The target is a ferrous iron transporter FeoA-like domain-containing protein from Gammaproteobacteria.

Target sequence: MNAQKEVTPLDRLDVGTQARIAEIHGDRAMARRLLSLGLRVGSEISVVQHRKRGVVVASAGTRVALGACIADKLLMQTIDNH

Starting antibody Fv, numbered sequentially along each chain: VH: EVKLLESGPGLVQPSQTLSLTCTVSGFSKKHHRDSWVRQPPGKGLEWIAAIKRDGEKFYNSALKSRLSINRDTSKSQVFLKMNSLQTEDTAIYFCTRVNSQNSAYYWGPGTMVTVSS VL: DIQMTQSPPSLSASLGDKVTITCQASQDRLHHRAWYQQKPGKAPRQLIRYLFRRQLGTPSRFSGSGSGRDFSFSISNVASEDIASYYCLQDGDTYTFGAGTKLEIK

A model of the two together, with the target as the first chain:
Amino acid sequence: MNAQKEVTPLDRLDVGTQARIAEIHGDRAMARRLLSLGLRVGSEISVVQHRKRGVVVASAGTRVALGACIADKLLMQTIDNH
Amino acid sequence: EVKLLESGPGLVQPSQTLSLTCTVSGFSKKHHRDSWVRQPPGKGLEWIAAIKRDGEKFYNSALKSRLSINRDTSKSQVFLKMNSLQTEDTAIYFCTRVNSQNSAYYWGPGTMVTVSS
Amino acid sequence: DIQMTQSPPSLSASLGDKVTITCQASQDRLHHRAWYQQKPGKAPRQLIRYLFRRQLGTPSRFSGSGSGRDFSFSISNVASEDIASYYCLQDGDTYTFGAGTKLEIK
């Protein structure tokens, strides 16, 4: 079996982590809201800041604030070296 | 290899304060979420408390008034304090860690705490 | 707080059977659902996370599924090494375990 790529919910990634959205596991409405913000499977982001109820990411030169409910439904594949 | 090891008093009396230490050894990333989980003899798992990589703390609401979780990152240690012990607090206490970047998880072997007169 | 209702509390199966354990959470949190195996005297071992994803080293006969507040765990082709207690979990900022299911082999 080929090595499986590890995924991590967005809300668990450390500040400064660069990652790609691997999977979106919310409902259709959430996926559409993310798309309107320029976020879809394959989008690359970096984690800018953790907040009490969510996370701020940078994507394509802009910052997007995502609530905790959204962040824990995005599975991310890290693309940074440690 | 990351390893977790719990240490504690073993036997304590009711009304006393429990102090547990989880020592993490091996090569580990500094960005971890740590938790304490207990298991009374013959019973299920009960999560107690957690401390996130940024220091934010979370507690089981039924136990919160008696709990304190703290971390010393320079010594790679996580601490649990539980006040006003009762016999129902007799359990194996486990520490656990999740790496916040790749979700790798680790459990210690647990330490038995007996609360008895 | 999140409540977890896990059933059944115990199961008896023959080798080769398929068994299913269910959990109902009080809240809908898809990626925060996991299943643990615990053998006597040992620390729990996570078999499945994010509802259905097997951990590295988890045999393919273990599977998870669910939607909404309901989720389930199945063991196909039950083997003697599967004798253990099994716990559902909803994790996140706080964790809630189900009460557990003891699996015995006839």

Every structure and outcome here comes from computational prediction, and none was measured in an assay.

The first candidate changed light-chain arginine 29 to lysine, tyrosine 50 to phenylalanine and aspartate 91 to tyrosine. Once these were in the sequence, predicted affinity was lower than for the starting design. Tyr50 had lain against the target's Val7, Pro9 and Leu75 and hydrogen-bonded to the Val7 backbone, while Asp91 had formed a salt bridge with target Arg12. Arg29 had only grazed target Asp72. The candidate could not be placed reliably, but losing the hydroxyl and the negative charge may have mattered.

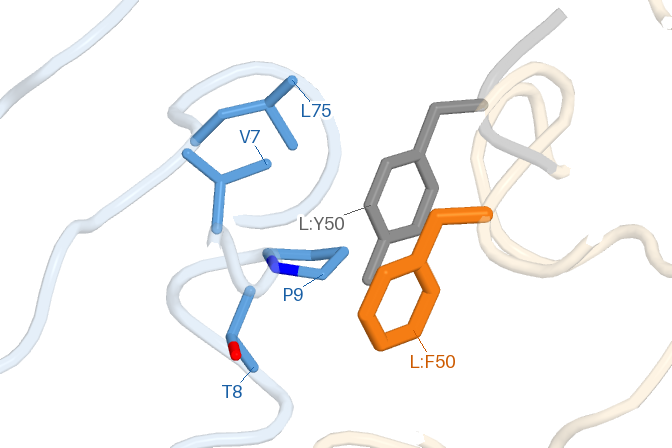
Light-chain tyrosine 50 to phenylalanine beside target Val7, Pro9 and Leu75, with the old side chain gray, the new one orange and the target blue. In every panel, a dashed line is a polar contact in that particular model; a bond that most other predictions lack is treated as absent in the text.

Next, light-chain leucine 30 went to isoleucine and aspartate 91 to serine. The pair was a predicted downgrade to binding. Leu30 had rested on target His25, and isoleucine branches closer to the backbone. Serine has no charge to pair with target Arg12. With the new pose uncertain, either could have been responsible.

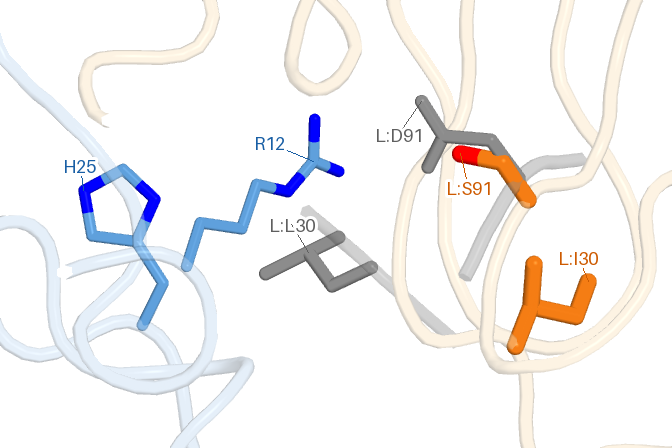
Light-chain leucine 30 to isoleucine and aspartate 91 to serine, laid onto the earlier pose near target Arg12 and His25.

Mutating light-chain arginine 53 to tyrosine and aspartate 91 to glutamine lowered the modelled affinity. Arg53 had leaned on target Val7 and paired with Glu23, so both mutations neutralized a salt-bridge partner. No dependable pose emerged, and the starting design stayed in place.

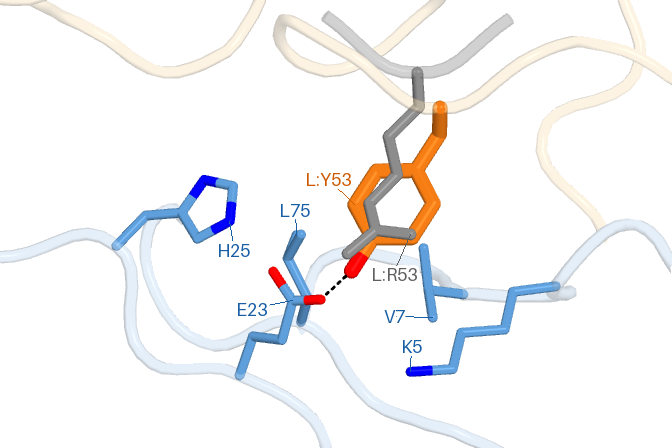
Light-chain arginine 53 to tyrosine near target Val7, Glu23 and Leu75.

Another candidate combined heavy-chain histidine 31 to arginine, heavy-chain histidine 32 to leucine and light-chain histidine 31 to leucine. The prediction was for tighter binding. Light-chain His31 had touched the target's His25, Lys73 and Leu75 and hydrogen-bonded to the Asp72 backbone. Leucine extended that packing to Asp72 and Leu74, with backbone hydrogen bonds to Asp72 and Arg12. A nonpolar side chain plausibly suits this patch of leucines and the greasy stem of Lys73.

On the heavy chain, Arg31 gave up the histidine's hold on target Asp14, Leu32 just brushed Arg12, and Ser103 lost its hydrogen bond to Thr8. The light-chain leucine was the most plausible contributor, though it was not tested alone. All three mutations were carried forward.

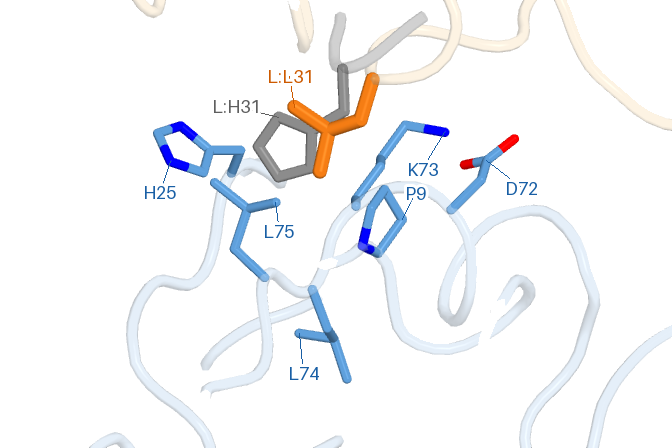
Light-chain histidine 31 to leucine among target His25, Asp72, Lys73, Leu74 and Leu75.

Introduced together, light-chain leucine 31 to arginine and arginine 49 to lysine gave a severely compromised predicted affinity. Arg49 had no consistent target contact, which pointed toward position 31. No reliable pose was found, but a long cation next to target Lys73 would seem a poor substitute for the well-packed leucine.

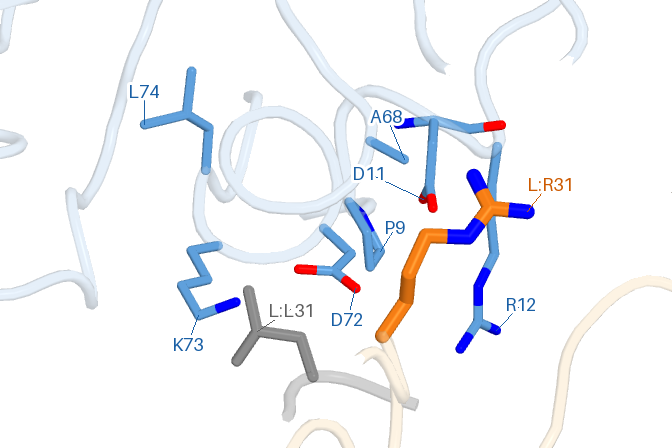
Light-chain leucine 31 to arginine, laid onto the earlier pose near target Pro9, Asp72, Lys73 and Leu74.

Once light-chain histidine 32 became arginine and phenylalanine 52 became glutamate, computed affinity was lower. His32 had hydrogen-bonded to the target's Asp11 and Arg12 and touched Asp72, while Phe52 had rested on His25. Arginine might have crowded or repelled Arg12, although the complex was too uncertain to tell.

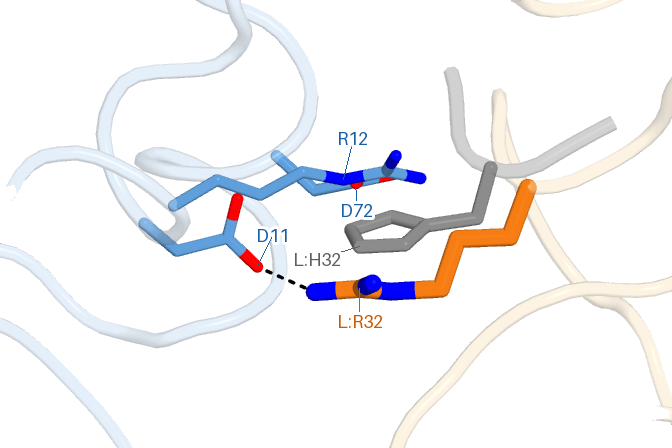
Light-chain histidine 32 to arginine beside target Asp11, Arg12 and Asp72.

Heavy-chain tyrosine 105 to valine, paired with light-chain leucine 30 to glycine, was a large predicted upgrade. Tyr105 had only skimmed target Arg12, and valine made no lasting contact. Leu30 had pressed on target Lys73, whereas glycine scarcely met Asp72 and Lys73. Nearby, light-chain His32 gained packing against target Pro9 and Asp11, but light-chain Arg29 lost salt bridges to Asp11 and Asp72 and approached the like-charged Arg12.

These contacts did not readily explain so large a gain. Glycine, with no side chain and a flexible backbone, may have let the loop settle better. This became the best design so far.

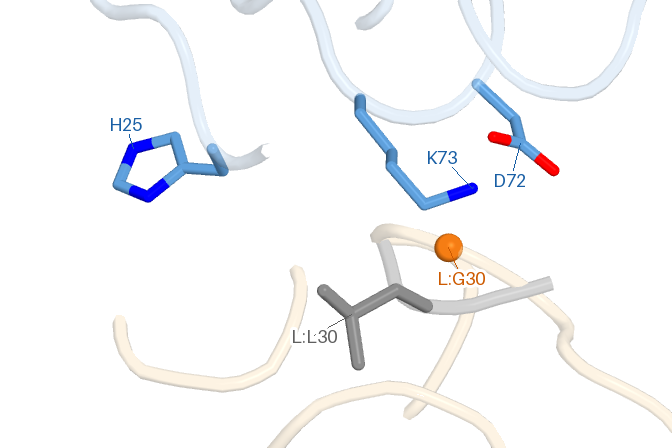
Light-chain leucine 30 to glycine near target His25, Asp72 and Lys73.

Introducing heavy-chain serine 103 to glutamate and light-chain glycine 30 to histidine sharply lowered the expected affinity. Ser103 had sat at the edge of target Glu6 and Val7, so glutamate risked acid-to-acid repulsion, while histidine restored bulk near Asp72 and Lys73. Both explanations were tentative, since no trustworthy pose resulted.

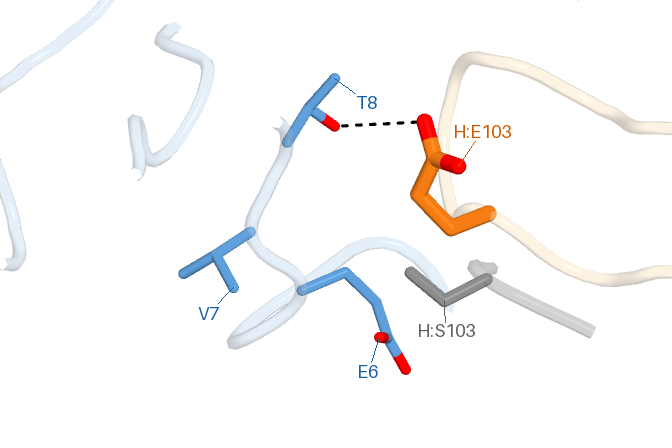
Heavy-chain serine 103 to glutamate near target Glu6, Val7 and Thr8.

A candidate with heavy-chain serine 103 to lysine and light-chain leucine 31 to glutamate was predicted to bind far more loosely than the best design so far. Lysine could in principle complement target Glu6. Glutamate, however, put a charge where leucine had nestled against the target's Pro9, His25, Asp72, Lys73 and Leu75. The pose was unresolved, but burying that charge would probably be costly.

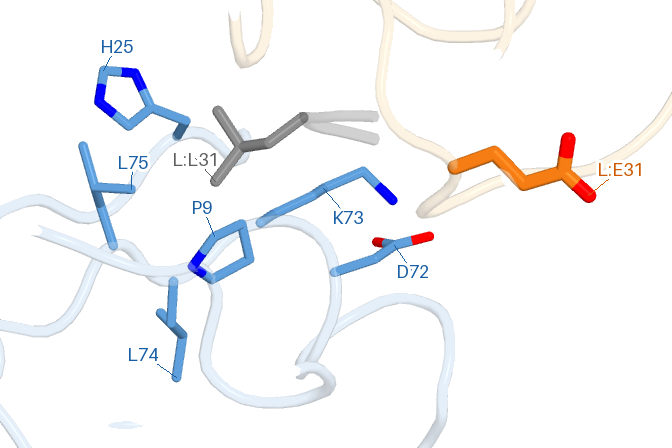
Light-chain leucine 31 to glutamate, laid onto the earlier pose among target Pro9, His25, Asp72, Lys73 and Leu75.

Together, heavy-chain arginine 31 to lysine, heavy-chain glutamine 101 to tyrosine and light-chain glycine 30 to serine left modelled affinity badly compromised. Arg31 had by then come to touch target Asp14 and hydrogen-bond to the Arg12 backbone, and lysine did neither. Tyr101 reached target Leu13 and Thr78, where glutamine had only brushed Glu6, and Ser30 pressed on Asp72 and Lys73.

The added packing came with losses elsewhere, including light-chain Asp28's salt bridge to target Lys73 and light-chain Asp91's backbone hydrogen bond to Arg12. Even a small side chain at position 30 may have displaced the loop.

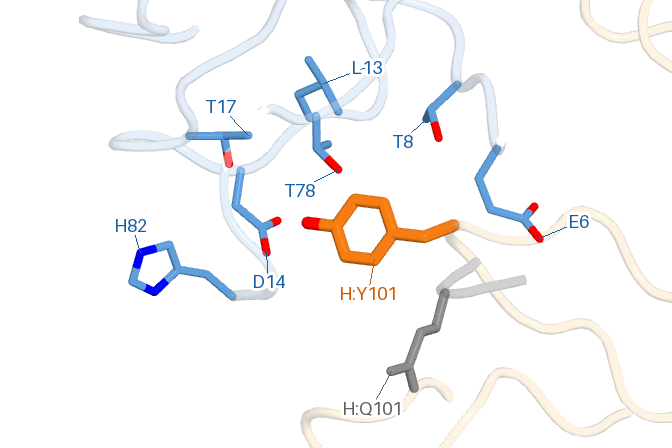
Heavy-chain glutamine 101 to tyrosine near target Glu6, Leu13 and Thr78.

Once heavy-chain arginine 31 was switched to leucine and light-chain leucine 31 to isoleucine, predicted affinity was much lower. The heavy-chain leucine lost the contacts with target Arg12 and Asp14. Isoleucine kept target Pro9, His25, Leu75 and the backbone bond to Asp72, but no longer packed against Asp72 or Lys73. Although light-chain His32 picked up Asp72, the result suggested that shape might matter as well as hydrophobicity.

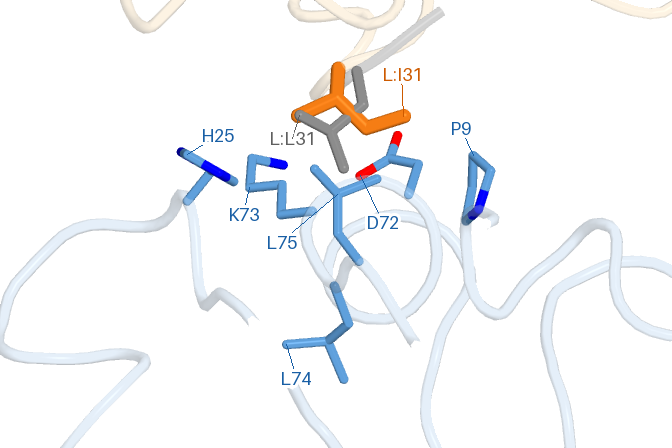
Light-chain leucine 31 to isoleucine among target Pro9, His25, Asp72, Lys73 and Leu75.

Heavy-chain arginine 33 to asparagine with light-chain leucine 31 to phenylalanine amounted to a major predicted downgrade. Neither residue at heavy-chain position 33 held a steady target contact. Phenylalanine kept the backbone bond to target Asp72 and reached Leu74, but lost packing on Pro9 and Asp72. New contacts appeared from light-chain Arg49 to target Glu6 and from light-chain Leu51 and Gly66 to His25, hinting that the larger ring had shifted the fit.

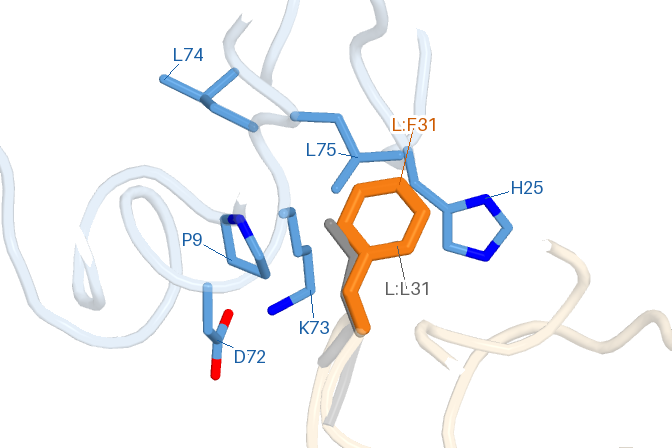
Light-chain leucine 31 to phenylalanine among target Pro9, His25, Lys73, Leu74 and Leu75.

Changing light-chain histidine 32 to arginine and tyrosine 50 to asparagine greatly reduced the computed affinity. His32 had fitted against the target's Pro9, Asp11 and Arg12, hydrogen-bonding to the latter two, and Tyr50 had covered Val7, Thr8, Pro9 and Leu75. Small, polar asparagine probably could not replace that ring, though no credible pose was available to show it.

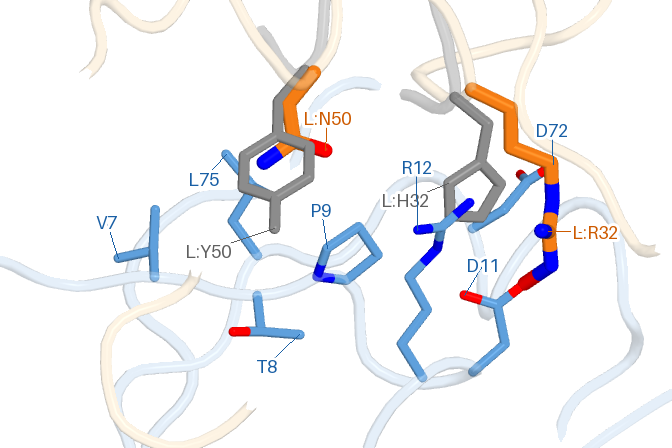
Light-chain histidine 32 to arginine and tyrosine 50 to asparagine near target Val7, Pro9, Asp11, Arg12 and Leu75.

With heavy-chain arginine 31 to phenylalanine, light-chain aspartate 28 to serine and light-chain leucine 56 to isoleucine, the prediction was for much looser binding. Phenylalanine lost the arginine's contacts with target Arg12 and Asp14, and serine lost the salt bridge to Lys73. Light-chain Leu31 also slipped off target Pro9. Ile56 gained a contact with target Gln4, apparently too little to compensate.

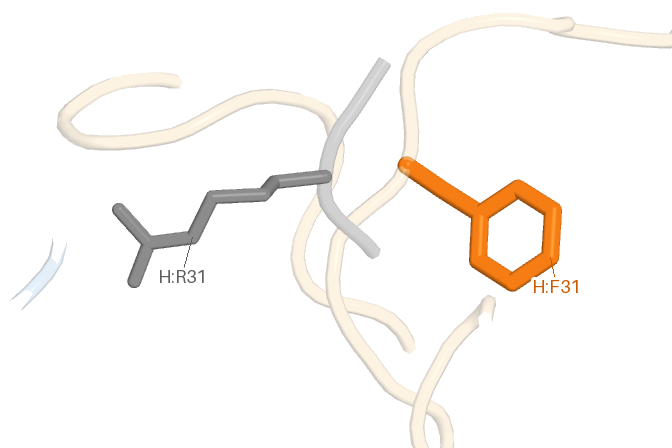
Heavy-chain arginine 31 to phenylalanine, with the old binder laid onto the new pose and no target residue close enough to draw.

Introduced into the light chain, phenylalanine 52 to glutamine and glycine 92 to arginine gave an improved predicted affinity. Gln52 kept the contact with target His25 but let go of Glu23. Gly92 had hardly reached target Arg12, whereas arginine formed a salt bridge with Asp72, a plausible source of the gain. Light-chain Arg29 also moved clear of the like-charged Arg12, though heavy-chain Arg33 moved close to it. Both mutations were kept.

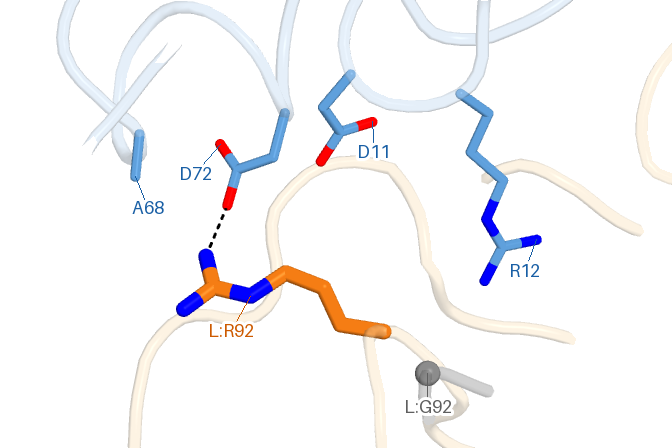
Light-chain glycine 92 to arginine near target Asp11, Arg12, Ala68 and Asp72.

Once light-chain tyrosine 50 became phenylalanine and aspartate 91 became leucine, modelled affinity was lower. Phenylalanine preserved the packing on target Val7, Pro9 and Leu75. Leucine kept the backbone hydrogen bond to Arg12 but lost the salt bridge, the likelier cause of the decline. Heavy-chain Gln101 gained target Glu6, light-chain Arg92 paired with Asp11 and heavy-chain Arg33 drew away from Arg12, evidently without making up the difference.

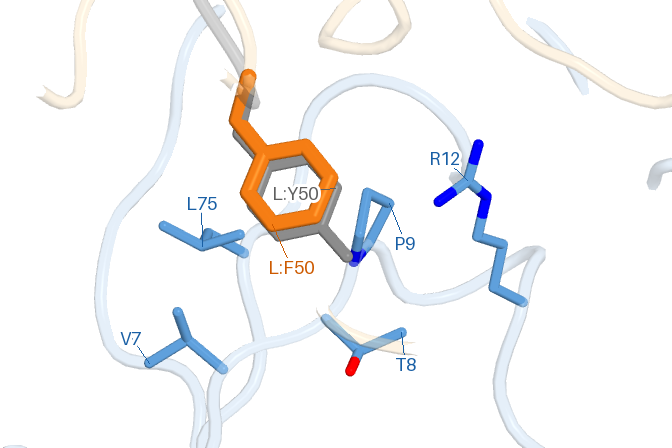
Light-chain tyrosine 50 to phenylalanine beside target Val7, Pro9 and Leu75.

The best design overall therefore carried heavy-chain Arg31, Leu32 and Val105 with light-chain Gly30, Leu31, Gln52 and Arg92. It had a confidently modelled interface and was predicted to bind far better than the starting design.

Final sequence: VH: EVKLLESGPGLVQPSQTLSLTCTVSGFSKKRLRDSWVRQPPGKGLEWIAAIKRDGEKFYNSALKSRLSINRDTSKSQVFLKMNSLQTEDTAIYFCTRVNSQNSAVYWGPGTMVTVSS VL: DIQMTQSPPSLSASLGDKVTITCQASQDRGLHRAWYQQKPGKAPRQLIRYLQRRQLGTPSRFSGSGSGRDFSFSISNVASEDIASYYCLQDRDTYTFGAGTKLEIK

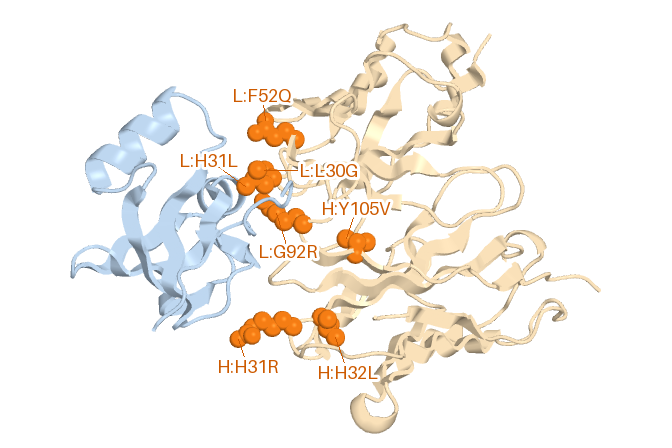
The whole final complex, with the target pale blue, the binder pale orange and side chains that differ from the start as orange spheres.

The predictions favored an interface carried mostly by the light chain, though mutations always came in groups and individual roles remain inferences. At its center, light-chain Leu31 filled the target patch around Pro9, His25 and Asp72 to Leu75. Light-chain Tyr50 laid an aromatic ring over Val7, Pro9 and Leu75, His32 hydrogen-bonded to Asp11 and Arg12, and Gly30 seemed to leave the loop room.

Around that core, the predictions favored complementary charges: light-chain Asp91 for target Arg12, Asp28 for Lys73, Arg53 for Glu23 and Arg92 for Asp72, plus heavy-chain Arg31 for Asp14. They argued against neutralizing light-chain Asp91, restoring a side chain at light-chain position 30, putting arginine at light-chain position 32, or trading light-chain Leu31 for anything charged, beta-branched or aromatic.